# Mutations in an Antibody Fv Directed at a DUF4258 Domain-Containing Protein

The target was a DUF4258 domain-containing protein from Syntrophomonadaceae.

Target sequence: MDILQVIRKLAADGEYEVTSHCLTEMDKDSISLDQIENTILYGNISKRNPKQERYTFKWKTIMCCIEMVRDGNVFYMTVITAGRERR

Starting Fv, with VH and VL each numbered sequentially: VH: QVQLVQSGAEVKKPGASVKVSCKASGYDINDDPINWVRQATGQGLEWMGGMYPADGETGYAQKFQGRVTMTTNTAISTAYMELSSLRSEDTAVYYCVRAIYRDTRRGDYWILDPWGQGTLVTVSS VL: QSVLTQPPSASGTPGQRVTISCSGSSSNFAGLIISWYQQLPGTAPKLLIYSNKRRASGVPDRFSGSKSGTSASLAIGGLQSEDEADYYCAAADSSVPFGVVFGGGTRLTVL

This is the structural model for those sequences.
Amino acid sequence: MDILQVIRKLAADGEYEVTSHCLTEMDKDSISLDQIENTILYGNISKRNPKQERYTFKWKTIMCCIEMVRDGNVFYMTVITAGRERR
Amino acid sequence: QVQLVQSGAEVKKPGASVKVSCKASGYDINDDPINWVRQATGQGLEWMGGMYPADGETGYAQKFQGRVTMTTNTAISTAYMELSSLRSEDTAVYYCVRAIYRDTRRGDYWILDPWGQGTLVTVSS
Amino acid sequence: QSVLTQPPSASGTPGQRVTISCSGSSSNFAGLIISWYQQLPGTAPKLLIYSNKRRASGVPDRFSGSKSGTSASLAIGGLQSEDEADYYCAAADSSVPFGVVFGGGTRLTVL
């Protein structure tokens, strides 16, 4: 099973949760949920932390970090932070 | 680890007030609301209200409007619940609990975790 | 205001499977997201299930949650004596900031 395929499927299906911290950062930087989904679907993975099950995606100026929780054969995804980068 | 530790048991007379403290450790108290939930002996859980330390916003159950005040002292990571005009039916265990917000495509909700150990308040004449 | 209804009691013998229901009195139940809390005798409640079916960290997999548009259920398989506790469902109450509504609770007895 390819974890990236799982993450992108969860994003495409809208099967994820967003933390209050992430929502606050999205509001500060004017990032929508659709832009978060696009960042996961079409962006590049820029960082992996398998010990914490965290993955950072970048697309255009947007970054987001997701956290995966495994419960048997089921995965749960939470978007824990997001923001814009300057070039 | 995240932990909420509450002040000790109290005995009050009808008409008095009580102020229960809840000290947080292991996280920044400004990150999440603190809710207060009470439970009379042999009864269910009753949400009383919540307070977001970062901006001071409060929400109180209609039943307690006018009698309850929830505050914080963020310098010492401590939340407070004060209940005035006490009656015998206010005898209960009072819990503080961290409320974690989650947004989803289907709606939003609160995760209540962790809970304080509880504070017994006895109101008797 | 939303009301969550639970049976007041449930019972089972060790090794059996028990379910505890949680239902709403209004048509908006389908939009609610249900959490479950376990309260062992003499202790504070503990988070058991959140987001309808997600187990909290450290919760055994014999606990499971499910939800339909009309009810939610907590299932406990392989029942053990330490499962004897009160169980509460909960949902957000959007009528008040930070609002939460609890079900009336179900006392589970292990015979």

All structures and binding effects described here were computed, not measured.

## Trial 1: VH Ala54 to Lys and VH Asp108 to Pro

Changing VH Ala54 to Lys in CDR-H2 and VH Asp108 to Pro in CDR-H3 produced a large predicted gain, and the pair entered the baseline. Neither position touched the target consistently before or after, so the contacts do not explain the result. Both mutations made the Fv more positive, which may have suited an acidic target surface, and proline may have stiffened CDR-H3. Their separate contributions remained unknown.

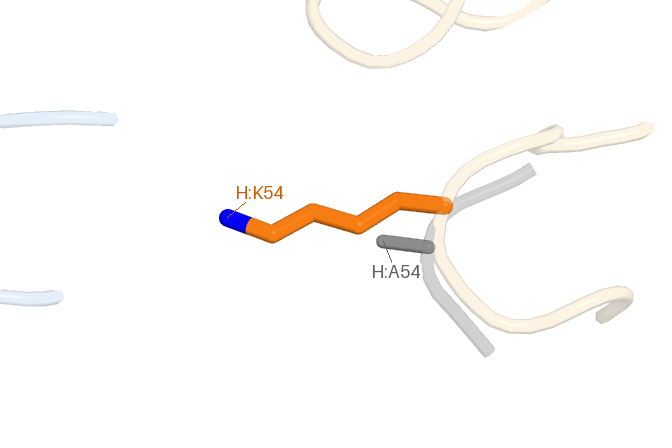
VH Ala54 to Lys, with no target residue near enough to draw; close-ups show the old side chain in gray, the new in orange and target residues in blue. Each close-up shows one of several predicted models, with close polar atoms joined by dashes; the text counts only contacts that most of the models share.

## Trial 2: VH Thr104 to Tyr and VL Tyr50 to His

With VH Thr104 to Tyr and VL Tyr50 to His, the modelled interaction became much weaker, and the baseline was kept. VH Thr104, in CDR-H3, had rested against target Glu17, while the framework residue VL Tyr50 had made no lasting target contact. The mutant could not be placed reliably on the target, leaving no new contacts to interpret. A bulky ring may have crowded the site around Glu17, but either mutation could have been responsible.

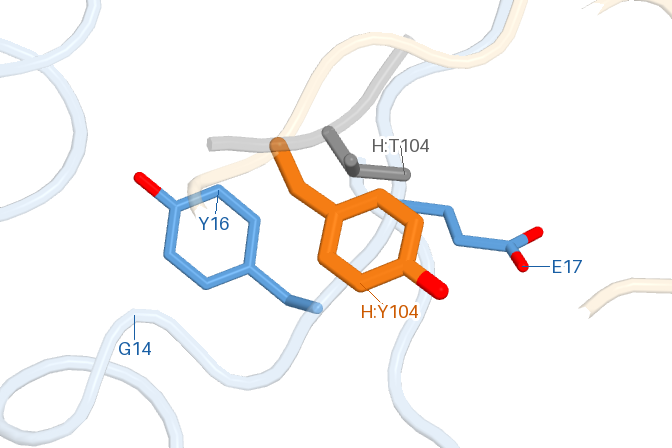
VH Thr104 to Tyr, shown with target Gly14, Tyr16 and Glu17.

## Trial 3: VH Asp103 to Leu

VH Asp103 to Leu, in CDR-H3, was predicted to boost binding and was carried forward. Both residues formed a backbone-to-backbone hydrogen bond with target Val18 and lay against target Leu23. Leucine probably suited this nonpolar neighbor better than a carboxylate, which is costly to withdraw from water. The gain came even though VL Arg54 gave up its packing and salt bridge with target Glu17.

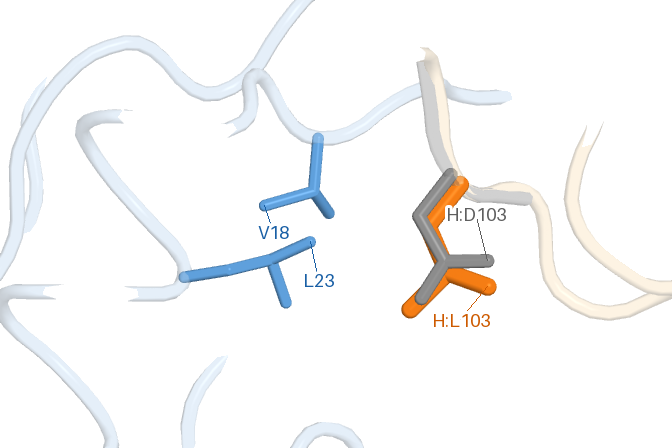
VH Asp103 to Leu beside target Val18 and Leu23.

## Trial 4: VH Leu103 to Phe and VL Ser51 to Phe

The calculation disfavored VH Leu103 to Phe combined with VL Ser51 to Phe, and neither was kept. VH Phe103 retained the leucine's contacts and also reached target Leu33. In CDR-L2, VL Phe51 replaced a hydrogen bond to target Glu17 with packing against target Glu15, Tyr16 and Glu17. VL Lys53 gained a backbone hydrogen bond to target Tyr76 and VL Arg54 recovered its salt bridge, while VH Arg105 slipped off target Gly14. Broader contact thus brought no benefit, perhaps because a nonpolar ring served Glu17 less well than a hydroxyl.

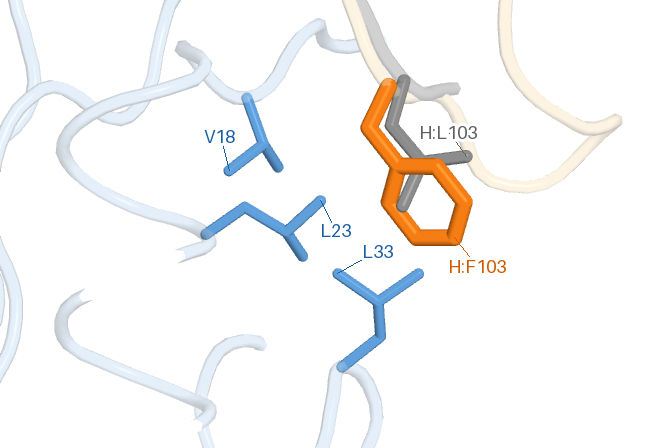
VH Leu103 to Phe among target Val18, Leu23 and Leu33.

## Trial 5: VH Tyr109 to Arg

A large predicted loss followed VH Tyr109 to Arg in CDR-H3, so tyrosine stayed. It had both packed against target Glu17 and hydrogen-bonded to it, whereas arginine offered only a salt bridge. Since VH Arg102 already paired with that glutamate, another positive charge probably added too little to replace a well-placed ring and hydroxyl.

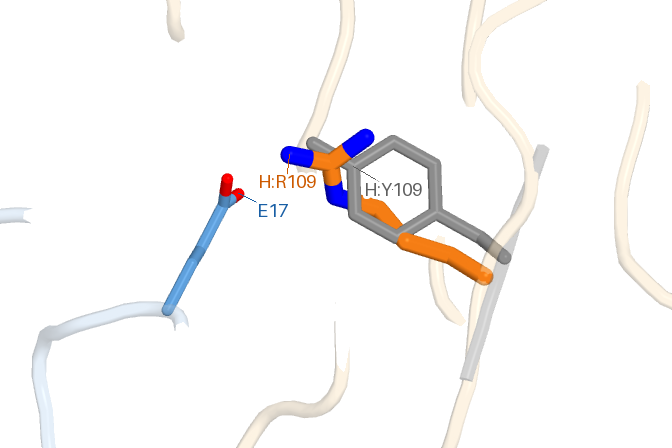
VH Tyr109 to Arg next to target Glu17.

## Trial 6: VH Arg102 to Ser

VH Arg102 to Ser was predicted to diminish binding sharply and was dropped. In the baseline, this CDR-H3 arginine lay along target Glu17 and Thr19 and formed a salt bridge with Glu17. Serine managed only a hydrogen bond to the glutamate. The position appeared to need length, positive charge or both, and a small polar side chain supplied neither.

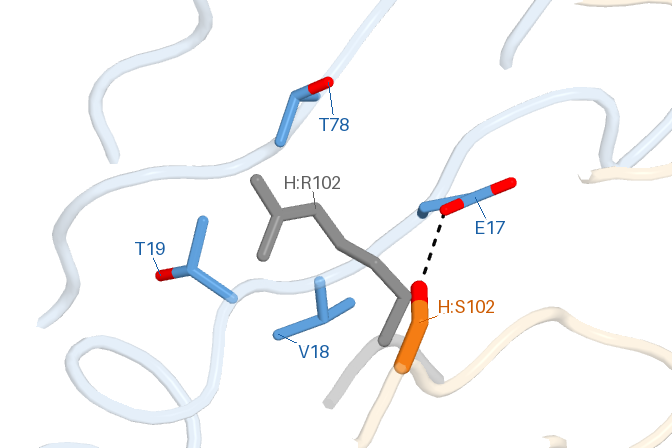
VH Arg102 to Ser with target Glu17, Val18, Thr19 and Thr78.

## Trial 7: VL Arg55 to Leu

Mutating VL Arg55 to Leu in CDR-L2 weakened the modelled interaction, and the baseline retained arginine. That residue had formed a salt bridge with Asp71, on a target strand, which leucine merely grazed. The loss of charge pairing was the likely cause, since a hydrocarbon side chain has little to offer a carboxylate.

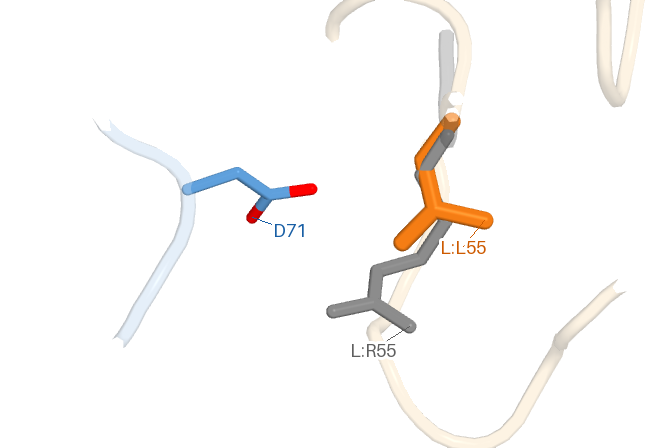
VL Arg55 to Leu near target Asp71.

## Trial 8: VH Leu103 to Trp and VH Tyr109 to Phe

Together, VH Leu103 to Trp and VH Tyr109 to Phe were strongly disfavored by the calculation and were set aside. Tryptophan preserved the backbone bond to target Val18 and the contact with target Leu23. Phenylalanine still leaned on target Glu17 but lacked the hydroxyl to hydrogen-bond with it. VH Arg102 also stopped packing on Glu17, although the VL Arg54 salt bridge returned. The missing hydroxyl and the added bulk were both plausible causes.

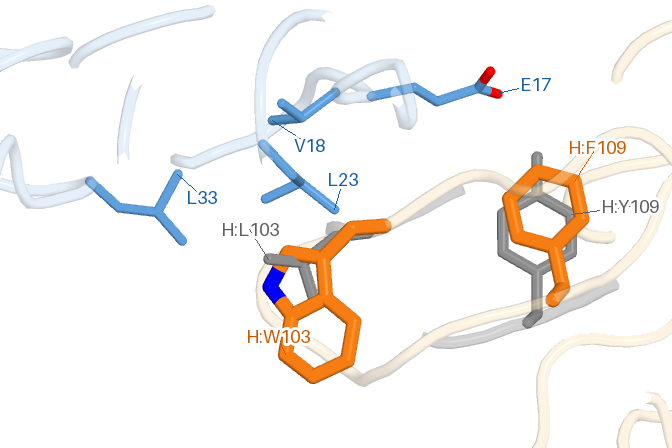
VH Leu103 to Trp and VH Tyr109 to Phe with target Glu17, Val18, Leu23 and Leu33.

## Trial 9: VL Ser51 to Ala

VL Ser51 to Ala gave a predicted loss and was not adopted. Serine had hydrogen-bonded to target Glu17, whereas alanine scarcely reached it, and a renewed salt bridge from VL Arg54 did not make up the difference. Because the mutation removed only a hydroxyl, it pointed to the value of that hydrogen bond, which phenylalanine had also forfeited in trial 4.

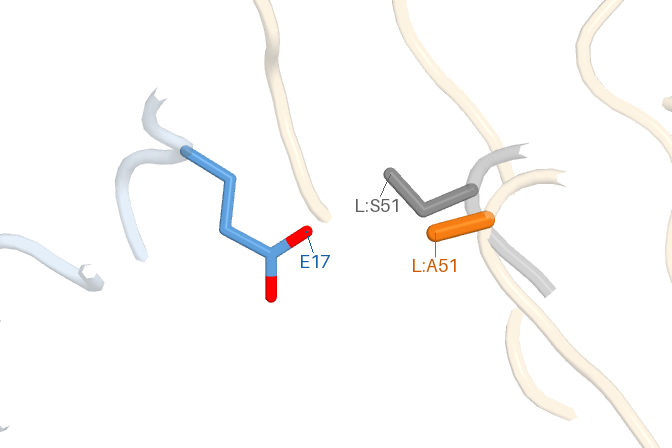
VL Ser51 to Ala beside target Glu17.

## Trial 10: VH Arg105 to Met

The modelled interaction grew far weaker with VH Arg105 to Met, leaving the baseline unchanged. This CDR-H3 arginine had packed against target Gly14, Tyr16 and Leu33 and formed salt bridges with Asp34 and Glu37 on a target helix. Methionine kept only the Gly14 contact, while VL Arg54 returned to target Glu17. A long, flexible side chain was apparently insufficient without a charged tip to engage the acidic helix.

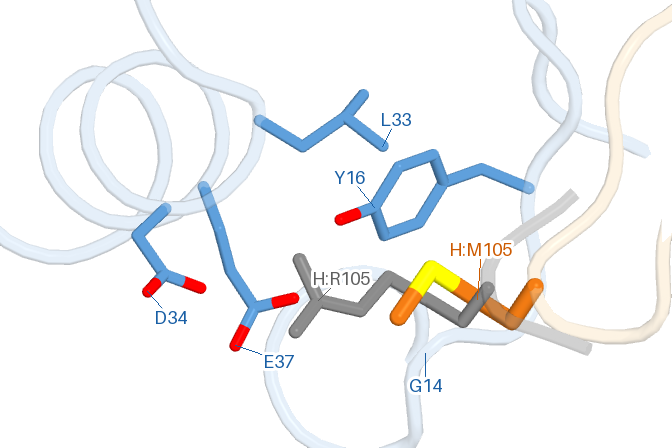
VH Arg105 to Met with target Gly14, Tyr16, Leu33, Asp34 and Glu37.

## Trial 11: VH Arg105 to Asn and VH Arg106 to Gly

Pairing VH Arg105 to Asn with VH Arg106 to Gly was predicted to diminish binding, and both arginines stayed. Asparagine exchanged the packing and helix salt bridges for a hydrogen bond to the backbone of target Gly14. Glycine lost the salt bridge from VH Arg106 to target Glu15, and VL Arg54 again engaged target Glu17. The penalty was milder than with methionine, possibly owing to the new hydrogen bond or to glycine's flexibility.

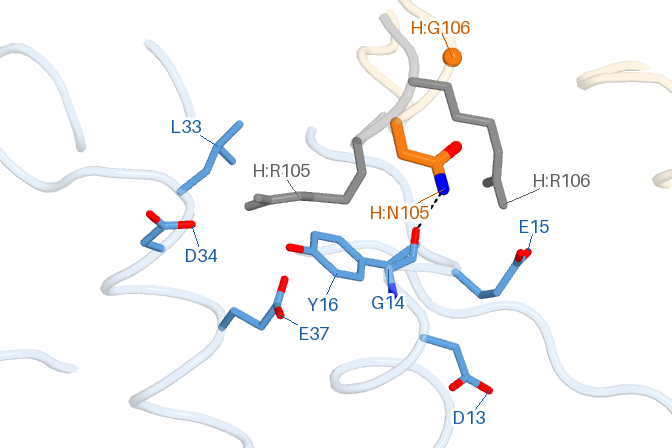
VH Arg105 to Asn and VH Arg106 to Gly with target Gly14, Glu15, Asp34, Glu37 and nearby residues.

## Trial 12: VH Arg106 to Lys

VH Arg106 to Lys left predicted binding essentially unchanged, and the baseline kept arginine. The salt bridge to target Glu15 disappeared, and lysine found no stable partner. That particular pairing therefore seemed dispensable, although the retained positive charge may still have helped at a distance.

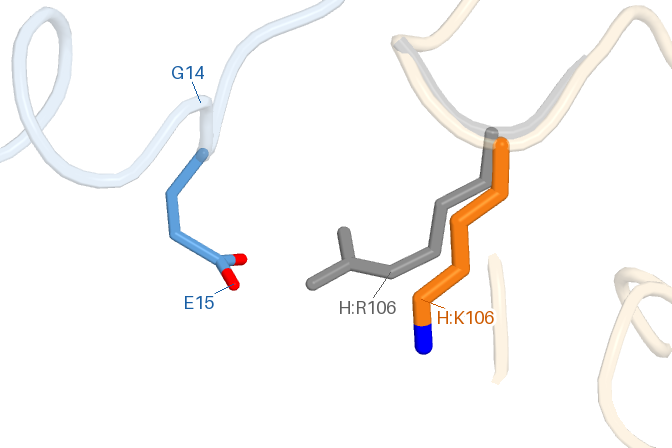
VH Arg106 to Lys near target Gly14 and Glu15.

## Trial 13: VH Arg105 to Ser

The calculation strongly disfavored VH Arg105 to Ser, which was discarded. Serine only brushed target Gly14 and Tyr16, losing the contact with target Leu33 and the salt bridges to target Asp34 and Glu37. VH Arg106 also let go of target Glu15, while VL Arg54 regained target Glu17. A short, neutral residue presumably could not span the distance from the target's loop to its helix.

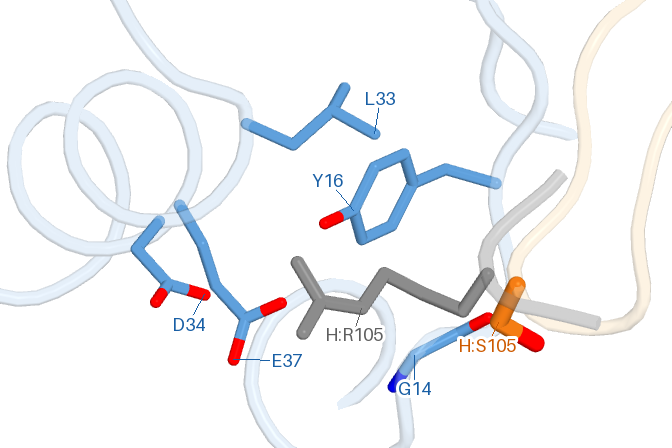
VH Arg105 to Ser with target Gly14, Tyr16, Leu33, Asp34 and Glu37.

## Trial 14: VH Tyr109 to Phe and VL Arg54 to Ala

Combining VH Tyr109 to Phe with VL Arg54 to Ala in CDR-L2 caused a steep predicted loss, so neither was retained. Alanine still touched target Tyr76, as arginine had. Phenylalanine again kept its packing on target Glu17 without the hydrogen bond. This echoed trial 8 and cast suspicion on the missing hydroxyl, but phenylalanine was never tested alone, and removing the VL charge may also have mattered.

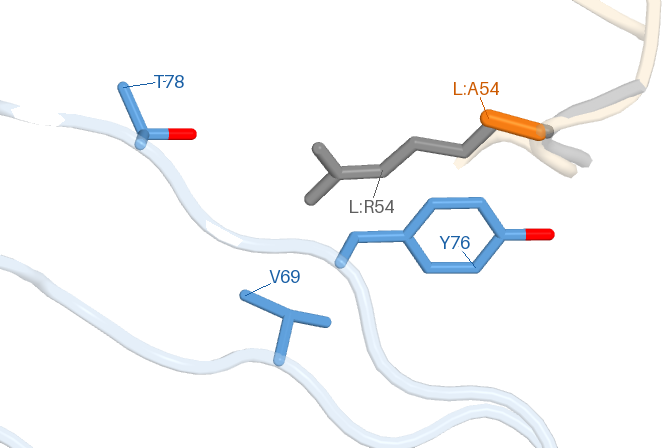
VL Arg54 to Ala with target Val69, Tyr76 and Thr78.

## Trial 15: VH Tyr101 to Phe and VH Arg105 to Tyr

VH Tyr101 to Phe with VH Arg105 to Tyr made the modelled interaction much weaker, and the baseline stood. In CDR-H3, VH Phe101 preserved the packing against target Ser20 and Leu23. VH Tyr105, however, only skimmed target Gly14 and Glu15 and formed no salt bridges. VH Arg106 lost target Glu15 as VL Arg54 returned to target Glu17. Given the earlier single mutations, position 105 was the likelier source of the loss.

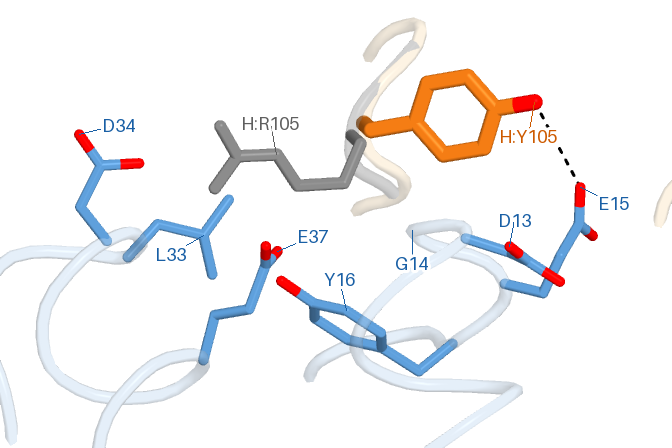
VH Arg105 to Tyr with target Gly14, Glu15, Asp34, Glu37 and surrounding residues.

## Trial 16: VH Leu103 to Trp and VH Arg106 to Asn

VH Leu103 to Trp alongside VH Arg106 to Asn was predicted to diminish binding greatly and was not carried forward. Tryptophan kept the backbone bond and spread across target Val18, Leu23 and Leu33. Asparagine lost the salt bridge to target Glu15, while VL Arg54 recovered its own with target Glu17. Lysine had shed the same Glu15 pairing without penalty, so excess bulk at VH 103 or lost charge at VH 106 seemed more likely explanations.

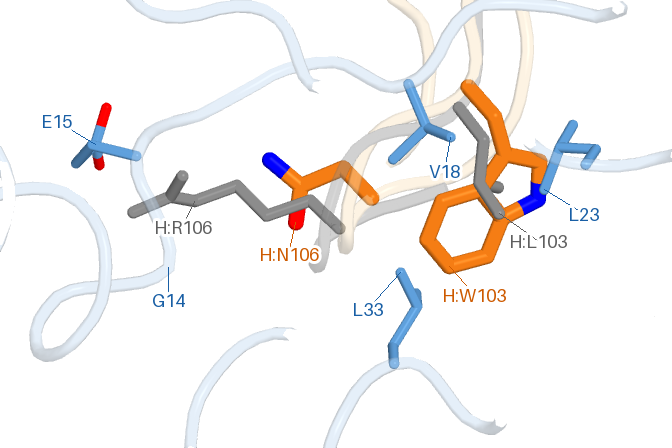
VH Leu103 to Trp and VH Arg106 to Asn with target Gly14, Glu15, Val18, Leu23 and Leu33.

## The final design and the target's preferences

The best design came from trial 3 and carried VH Ala54 to Lys, VH Asp103 to Leu and VH Asp108 to Pro. It showed a large predicted gain over the starting Fv, with a confidently modelled interface.

Final Fv: VH: QVQLVQSGAEVKKPGASVKVSCKASGYDINDDPINWVRQATGQGLEWMGGMYPKDGETGYAQKFQGRVTMTTNTAISTAYMELSSLRSEDTAVYYCVRAIYRLTRRGPYWILDPWGQGTLVTVSS VL: QSVLTQPPSASGTPGQRVTISCSGSSSNFAGLIISWYQQLPGTAPKLLIYSNKRRASGVPDRFSGSKSGTSASLAIGGLQSEDEADYYCAAADSSVPFGVVFGGGTRLTVL

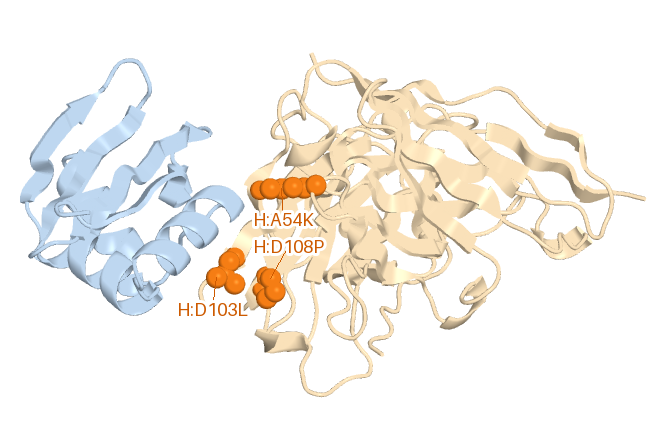
The final complex, with the target in pale blue, the Fv in pale orange and side chains that differ from the start as orange spheres.

The predictions favored a CDR-H3 that met the target's acidic residues with specific partners, supported by CDR-L2. Target Glu17 was best served by arginine at VH 102, tyrosine at VH 109 and serine at VL 51, with VH Thr104 packed alongside. Target Asp34 and Glu37 called for arginine at VH 105, and target Asp71 preferred arginine to leucine at VL 55. VH 106 accepted either arginine or lysine.

At target Leu23, the calculation favored a medium-sized nonpolar residue, leucine at VH 103, with VH Tyr101 covering the same patch. It also favored VH Lys54 and VH Pro108 as a pair, despite their lack of steady target contact.

The changes to avoid, by these predictions, were neutral replacements for VH Arg102, VH Arg105 or VL Arg55, and removal of the hydroxyls around target Glu17. Aromatic rings at VH 103 or 104 appeared only in disfavored combinations. Extra contacts alone were a poor guide, since the salt bridge from VL Arg54 to target Glu17 returned in many variants with weaker predicted binding.